Student: The target is a carrier domain-containing protein from Eubacterium: MNERITQCVLGAHNRILAEKHIEKESSIDMEIRPRNGITSESIVTLLLDIEDELDIDLDEYLPEIRKCRTIGQLIEIVEMACKK

The starting binder is a nanobody, numbered sequentially: QVQLVESGGGLVQAGGSLRLSCAASGYTISRGIIGWFRQAPGKEREGVAAMLDMLGETLYADSVKGRFTISRDKGKNTVYLQMDSLKPEDTATYYCAAIRFFSEPTGDTQWGQGTQVTVSS

Folding the sequences together gives this model.
Amino acid sequence: MNERITQCVLGAHNRILAEKHIEKESSIDMEIRPRNGITSESIVTLLLDIEDELDIDLDEYLPEIRKCRTIGQLIEIVEMACKK
Amino acid sequence: QVQLVESGGGLVQAGGSLRLSCAASGYTISRGIIGWFRQAPGKEREGVAAMLDMLGETLYADSVKGRFTISRDKGKNTVYLQMDSLKPEDTATYYCAAIRFFSEPTGDTQWGQGTQVTVSS
Repeated sequence: MNERITQCVLGAHNRILAEKHIEKESSIDMEIRPRNGITSESIVTLLLDIEDELDIDLDEYLPEIRKCRTIGQLIEIVEMACKK
Repeated sequence: QVQLVESGGGLVQAGGSLRLSCAASGYTISRGIIGWFRQAPGKEREGVAAMLDMLGETLYADSVKGRFTISRDKGKNTVYLQMDSLKPEDTATYYCAAIRFFSEPTGDTQWGQGTQVTVSS
């Protein structure tokens, strides 16, 4: 489960990086910042991609997600959403 | 199947106003990104405004800030673009689409026929 969730989040981020032509690979330590392809618009796309793959709803976690600084922190929140 | 249909275009004099509609059929537009784009003859399609429903936020191109307003009618599954203080350079075919990114729509974006807006001087 944790490995599946981690690969889902990293994969969704890697897809955005590729779509934006940013030659970086996502990692747990990577910061959630525009230079890493994550903006106010692309964060929406990232979360929707995660929701679709895992068949979950992240709405009640949006306040926590807004506070995330790294991909690893986002993974932790997604893990909490999957346990419900 | 999601289909987005643009309407509300027309001929208007500079300084005038026009309201465009983007109607969805087949499901509710409540979570994704809906954007308005425009394309003038001989030019590339450009982003105009986007609604980030999940976050309750909106984005605008610099060229239209303060003049255009994007909004939605939750009851009718419709997104609007209110265009005020129109200028001749706003003349274009306007499109709405469900998109992944406002500044750089992906190649799988489904474009409709669009609605023509012509602003005379």

Tutor: Every structure and every effect on binding here comes from computation, not from experiment.

Student: The first mutant changes the binder's G to E at position 32 in CDR1 and F to M at 101 in CDR3. G32 grazes target L48, while F101 rests against I16, E19, K20 and S42. What happens to binding?

Tutor: It likely drops sharply, and no reliable pose emerges. Glutamate may crowd a greasy spot, or flexible methionine may replace the ring poorly. The starting binder remains the working design.

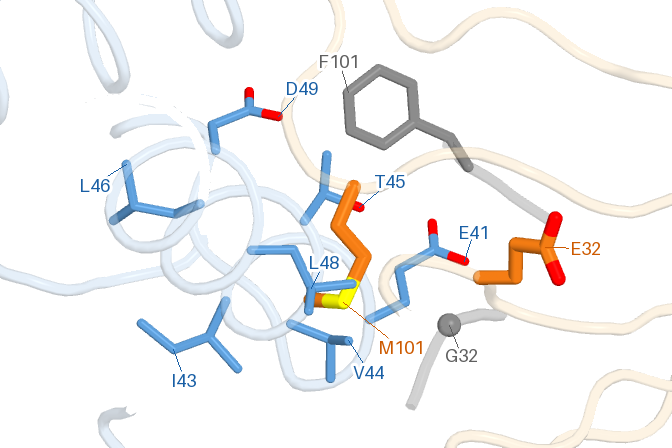
G32E and F101M laid onto the earlier pose near target V44, T45 and L48, with old side chains gray, new ones orange and target residues blue. These views use one predicted model apiece and draw its polar contacts as dashes; the discussion ignores those that don't recur across predictions.

Student: Next, in CDR2, come L to I at position 52 and M to R at 54. L52 touches target E41, and M54 lies against V44, L47, L48 and L62. Does binding improve?

Tutor: Yes, it is predicted to, and both edits enter the working design. I52 touches target V44 as well as E41, while R54 trades hydrophobic packing for salt bridges to E51 and D59. A positive charge plausibly suits that acidic patch, though either edit could carry the gain.

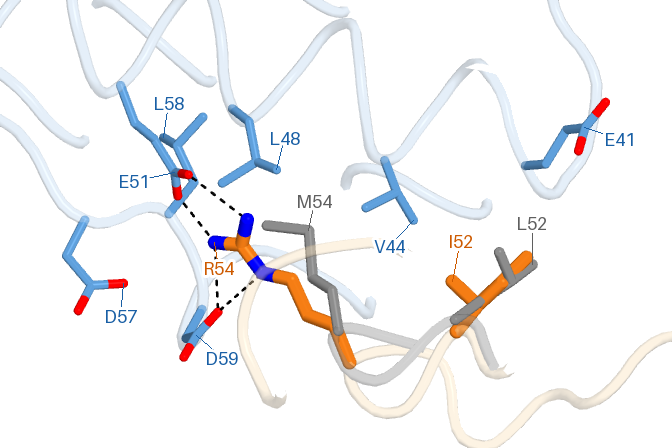
L52I and M54R with target E41, V44, E51 and D59.

Student: What would you expect from I to V at position 99 and F to Y at 101? I99 only brushes target T45, and F101 sits against I16, E19, K20 and S42.

Tutor: Expect stronger binding, probably, so both are kept. V99 makes no lasting contact. Y101 retains the ring's packing and adds a hydrogen bond to target E19, and binder S103 gains one to E41. The added hydroxyl may help, but it isn't tested alone.

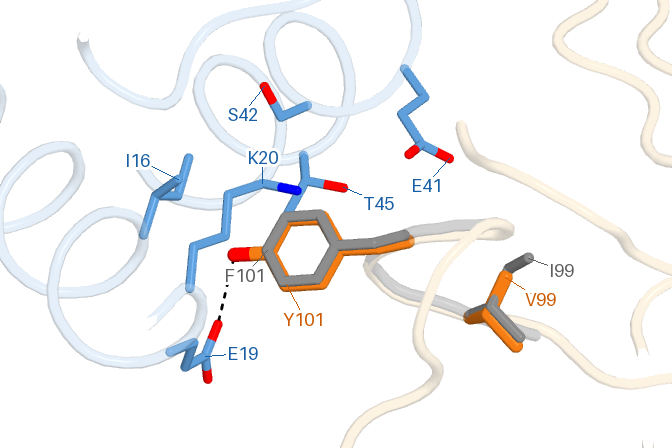
I99V and F101Y with target I16, E19, K20 and S42.

Student: What happens with L to Y at position 55 and F to Y at 102? L55 touches target V44 and makes a backbone hydrogen bond with R66; F102 makes one with E41.

Tutor: Binding likely goes down, so neither is kept. Y102 preserves its bond, and Y55 touches target V44 and L62 but loses R66. Binder I33 and I52 both leave target E41, suggesting that the added bulk shifts the fit.

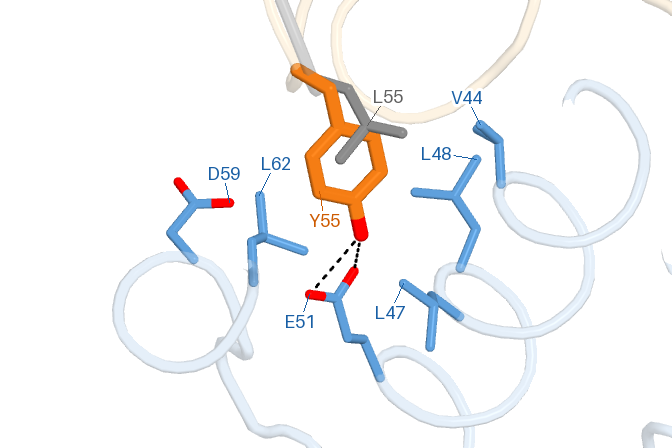
L55Y near target V44 and L62, with the old binder laid onto the new pose.

Student: Take L to Y at position 55 again, now with F to I at 102, from the same contacts. Does that beat the working design?

Tutor: No, predicted binding declines steeply. I102 keeps the backbone bond, but Y55 moves to target D59 and L62. Binder I33 and I52 again lose target E41, while Y101 gains it and loses I16. These two mutants differ only at 102, so a ring seems preferable there, at least alongside Y55.

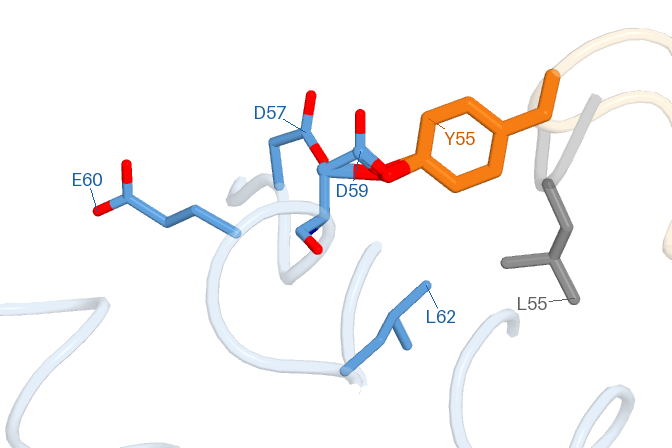
L55Y near target D59 and L62, with the old binder laid onto the new pose.

Student: What would you expect from R to H at position 54 and E to H at 57? R54 pairs with target E51 and D59, and binder E57 hydrogen-bonds to target S40.

Tutor: Expect much weaker binding, with no dependable pose. Histidine is shorter than arginine and mostly uncharged, so it probably cannot sustain those salt bridges. The S40 bond may suffer too.

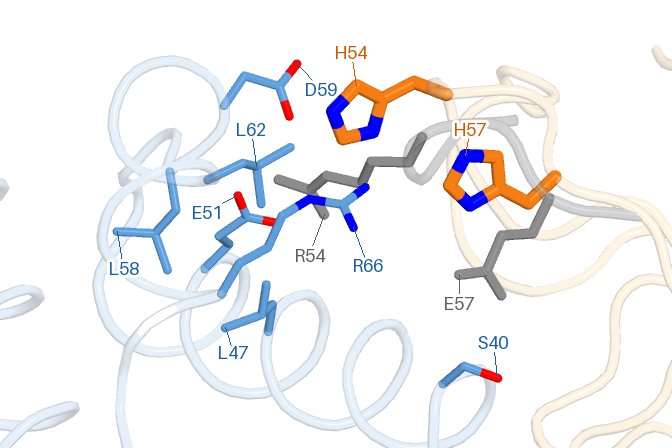
R54H and E57H laid onto the earlier pose near target S40, E51 and D59.

Student: What happens with I to F at position 34 and Y to S at 101? I34 has no stable target contact; Y101 covers target I16, E19, K20 and S42.

Tutor: Binding likely falls a long way. F34 makes no lasting contact either, and S101 gives up the ring's packing for a hydrogen bond to target E41. Binder R100 gains a salt bridge to target D52, but binder I33 and I52 lose E41. Serine is probably too small, though F34 might also disturb the nanobody's core.

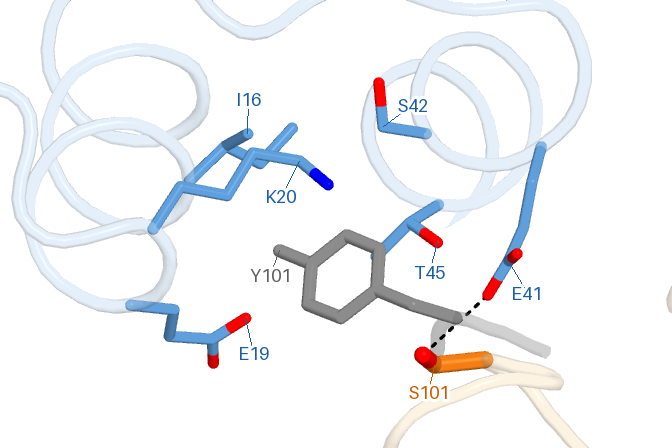
Y101S with target I16, E19, K20, E41 and S42.

Student: Consider R to L at position 100 and S to D at 103. R100 forms salt bridges with target E19 and D49 and touches R15 and T45, while S103 hydrogen-bonds to E41. Is binding better?

Tutor: No, it is predicted to be far weaker, and the pose is uncertain. Leucine cannot make salt bridges, and aspartate would put a negative charge near target E41. Either could be costly.

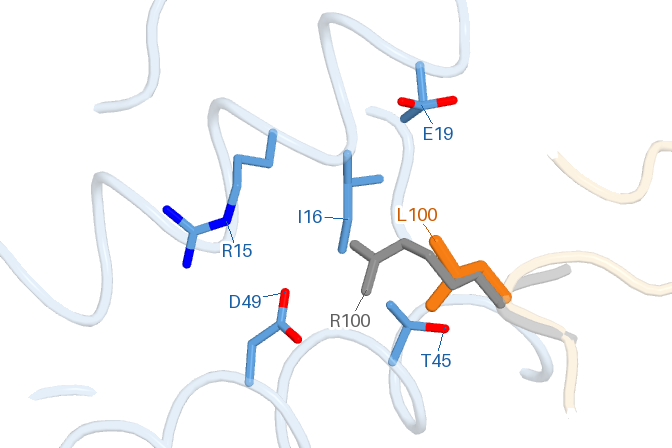
R100L with target R15, E19, T45 and D49.

Student: What would you expect from E to T at position 57 and E to W at 104? Binder E57 bonds to target S40, and E104 has no regular partner.

Tutor: Expect a large loss, with no convincing pose. Threonine may not reach target S40, or tryptophan may reshape CDR3, but the contacts cannot settle this.

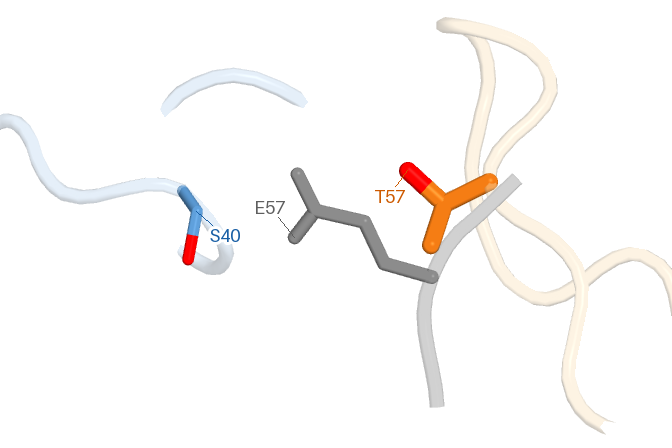
E57T with target S40.

Student: What happens with I to L at position 52 and E to K at 104? I52 touches target E41 and V44, and E104 stays clear of the target.

Tutor: Binding likely drops sharply. L52 keeps both contacts and adds target S40, K104 finds no partner, and binder R100 stops packing against target R15. These small shifts don't explain so large a fall.

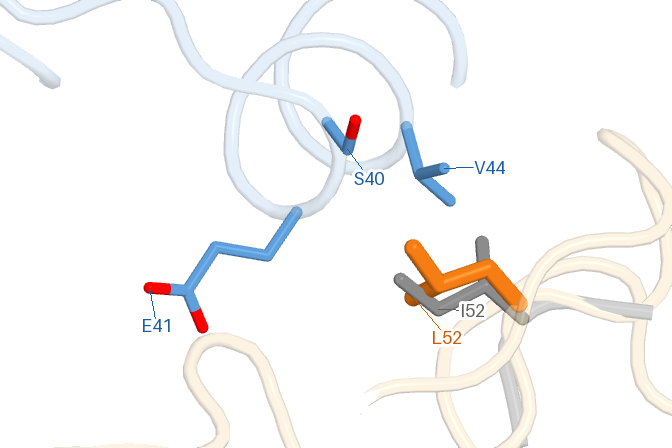
I52L with target S40, E41 and V44.

Student: Now try I to G at position 33 and Y to Q at 101. I33 leans on target E41 and V44, and Y101 spans I16, E19, K20 and S42. Does binding improve?

Tutor: No, the prediction is much worse, without a trustworthy pose. Glycine has no side chain and glutamine lacks the ring's broad face, so packing probably suffers at both places.

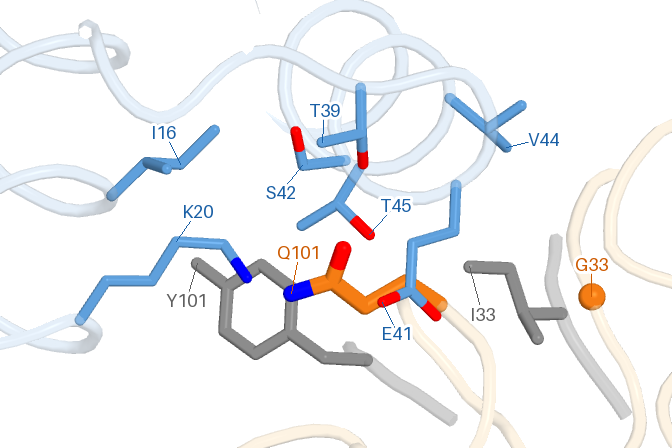
I33G and Y101Q laid onto the earlier pose near target I16, K20, E41 and V44.

Student: What would you expect from T to R at position 28 and R to K at 31? T28 has no lasting contact, and R31 currently pairs with target E51 alone.

Tutor: Expect stronger binding, probably, and both join the working design. K31 forms salt bridges with target E51, D57 and D59, while R28 has no fixed partner. Lysine may fit better beside binder R54, since arginine reached all three acids in the starting design. R28 might add long-range attraction.

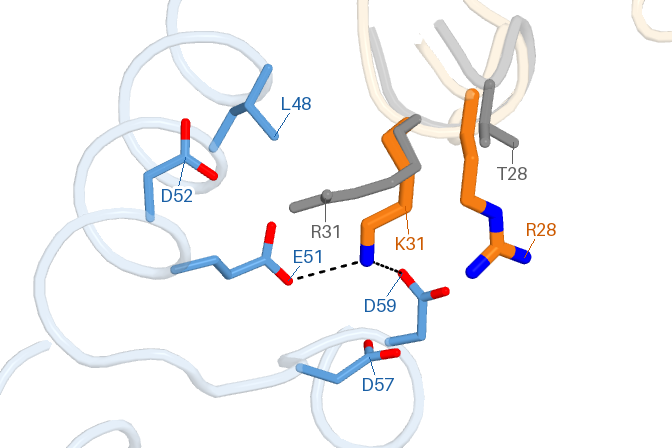
T28R and R31K with target E51, D57 and D59.

Student: What happens with V to A at position 99 and Y to F at 101? V99 skims target T45, and Y101 has its usual packing and hydrogen bond to E19.

Tutor: Binding likely goes down a lot. F101 keeps the packing but loses the bond, A99 makes no stable contact, and binder D108 sits near the like-charged target E19. This again suggests the hydroxyl matters, although alanine may also support the loop less well.

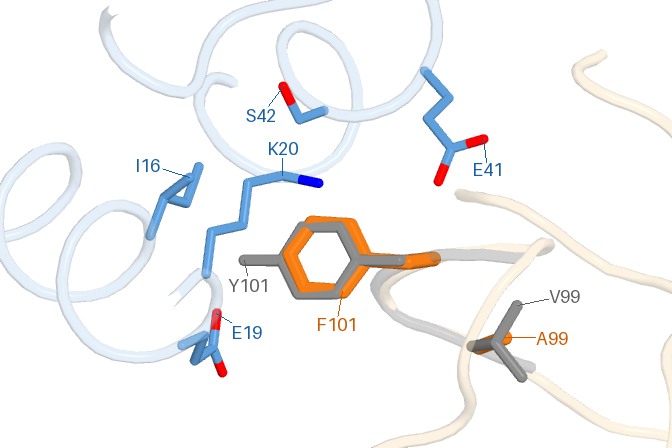
V99A and Y101F with target I16, E19, K20 and S42.

Student: Take Y to L at position 27 and F to N at 102. Y27 grazes target L48, and F102 has its backbone bond to E41. Is that an improvement?

Tutor: No, computed binding declines heavily, and no clear pose forms. Asparagine could make the same backbone bond, so perhaps one or both rings help shape their loops.

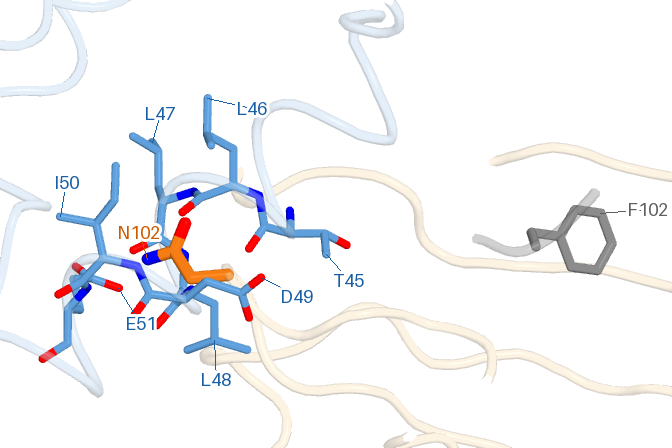
F102N laid onto the earlier pose near target T45, L48 and D49.

Student: What would you expect from R to K at position 54 and R to G at 100? R54 pairs with target E51 and D59, and R100 with E19 and D49.

Tutor: Expect far weaker binding, with the pose unresolved. Lysine keeps the charge, whereas glycine removes both charge and packing, so position 100 is the likelier cause.

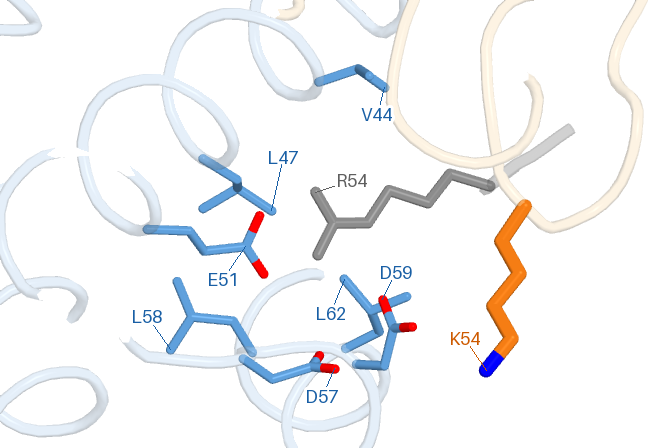
R54K laid onto the earlier pose near target E51 and D59.

Student: What happens with L to D at position 55 and S to K at 103? L55 now rests on target S40 and V44, and S103 just brushes E41.

Tutor: Binding likely falls steeply. D55 gains a salt bridge to target R66 but loses its packing, and K103 still only brushes E41. Binder I33 gains target V44 and R54 gains L62, while I52 loses V44 and Y101 loses I16. The new charge pair may not repay the disturbed fit.

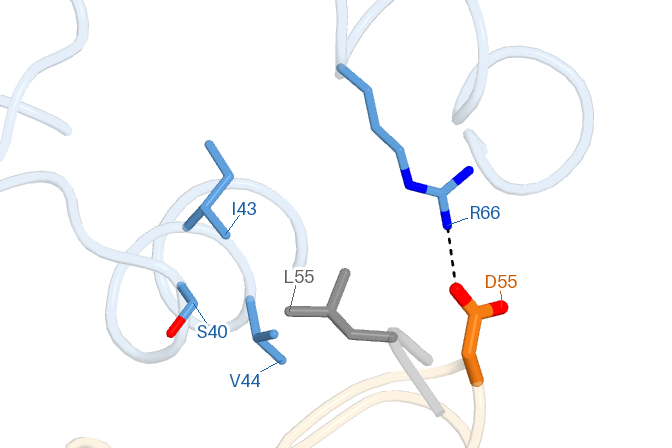
L55D with target S40, V44 and R66.

Student: Consider G to Y at position 32 and S to N at 103. G32 lightly touches target V44 and L48, and S103 grazes E41. Does binding improve?

Tutor: No, it is predicted to decline. Y32 settles against target L48, and N103 has no lasting contact. The contacts offer little explanation, though the loop may need glycine's flexibility.

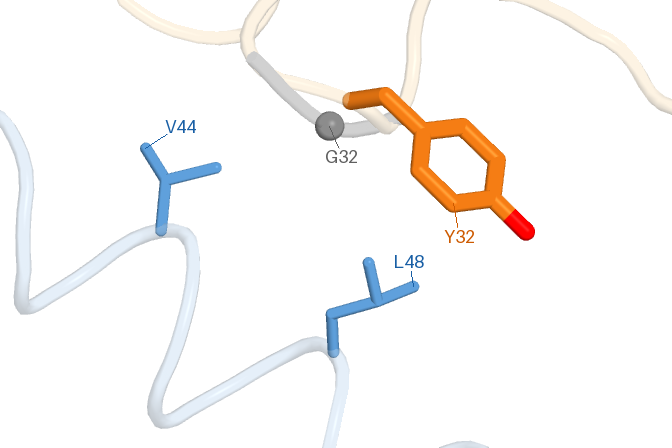
G32Y with target V44 and L48.

Student: Which design comes out best overall?

Tutor: The working design, with R28, K31, I52, R54, V99 and Y101. It has a confidently modelled interface and far better predicted binding than the start: QVQLVESGGGLVQAGGSLRLSCAASGYRISKGIIGWFRQAPGKEREGVAAMIDRLGETLYADSVKGRFTISRDKGKNTVYLQMDSLKPEDTATYYCAAVRYFSEPTGDTQWGQGTQVTVSS

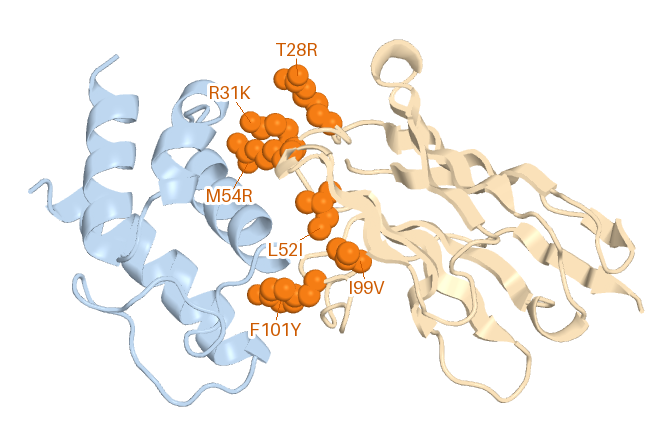
The final complex, with the target pale blue, the binder pale orange and side chains that differ from the start as orange spheres.

Student: What does this target want from a binder?

Tutor: The predictions favor positive side chains facing its acids: binder K31 and R54 at the E51, D57 and D59 patch, and R100 between E19 and D49. They favor tyrosine at 101, packing across target I16, E19, K20 and S42 and hydrogen-bonding to E19. Around target E41 and V44, they favor aliphatic side chains at binder 33, 52 and 55, with phenylalanine at 102 bonding through its backbone. At the rim, binder T106 touches target E19 and D108 pairs with R15.

They argue against removing the charge at 54 or 100, the ring at 101 or 102, or glycine at 32, and against tyrosine or aspartate at 55. Because the edits come in pairs, most of these single-position preferences remain inferences.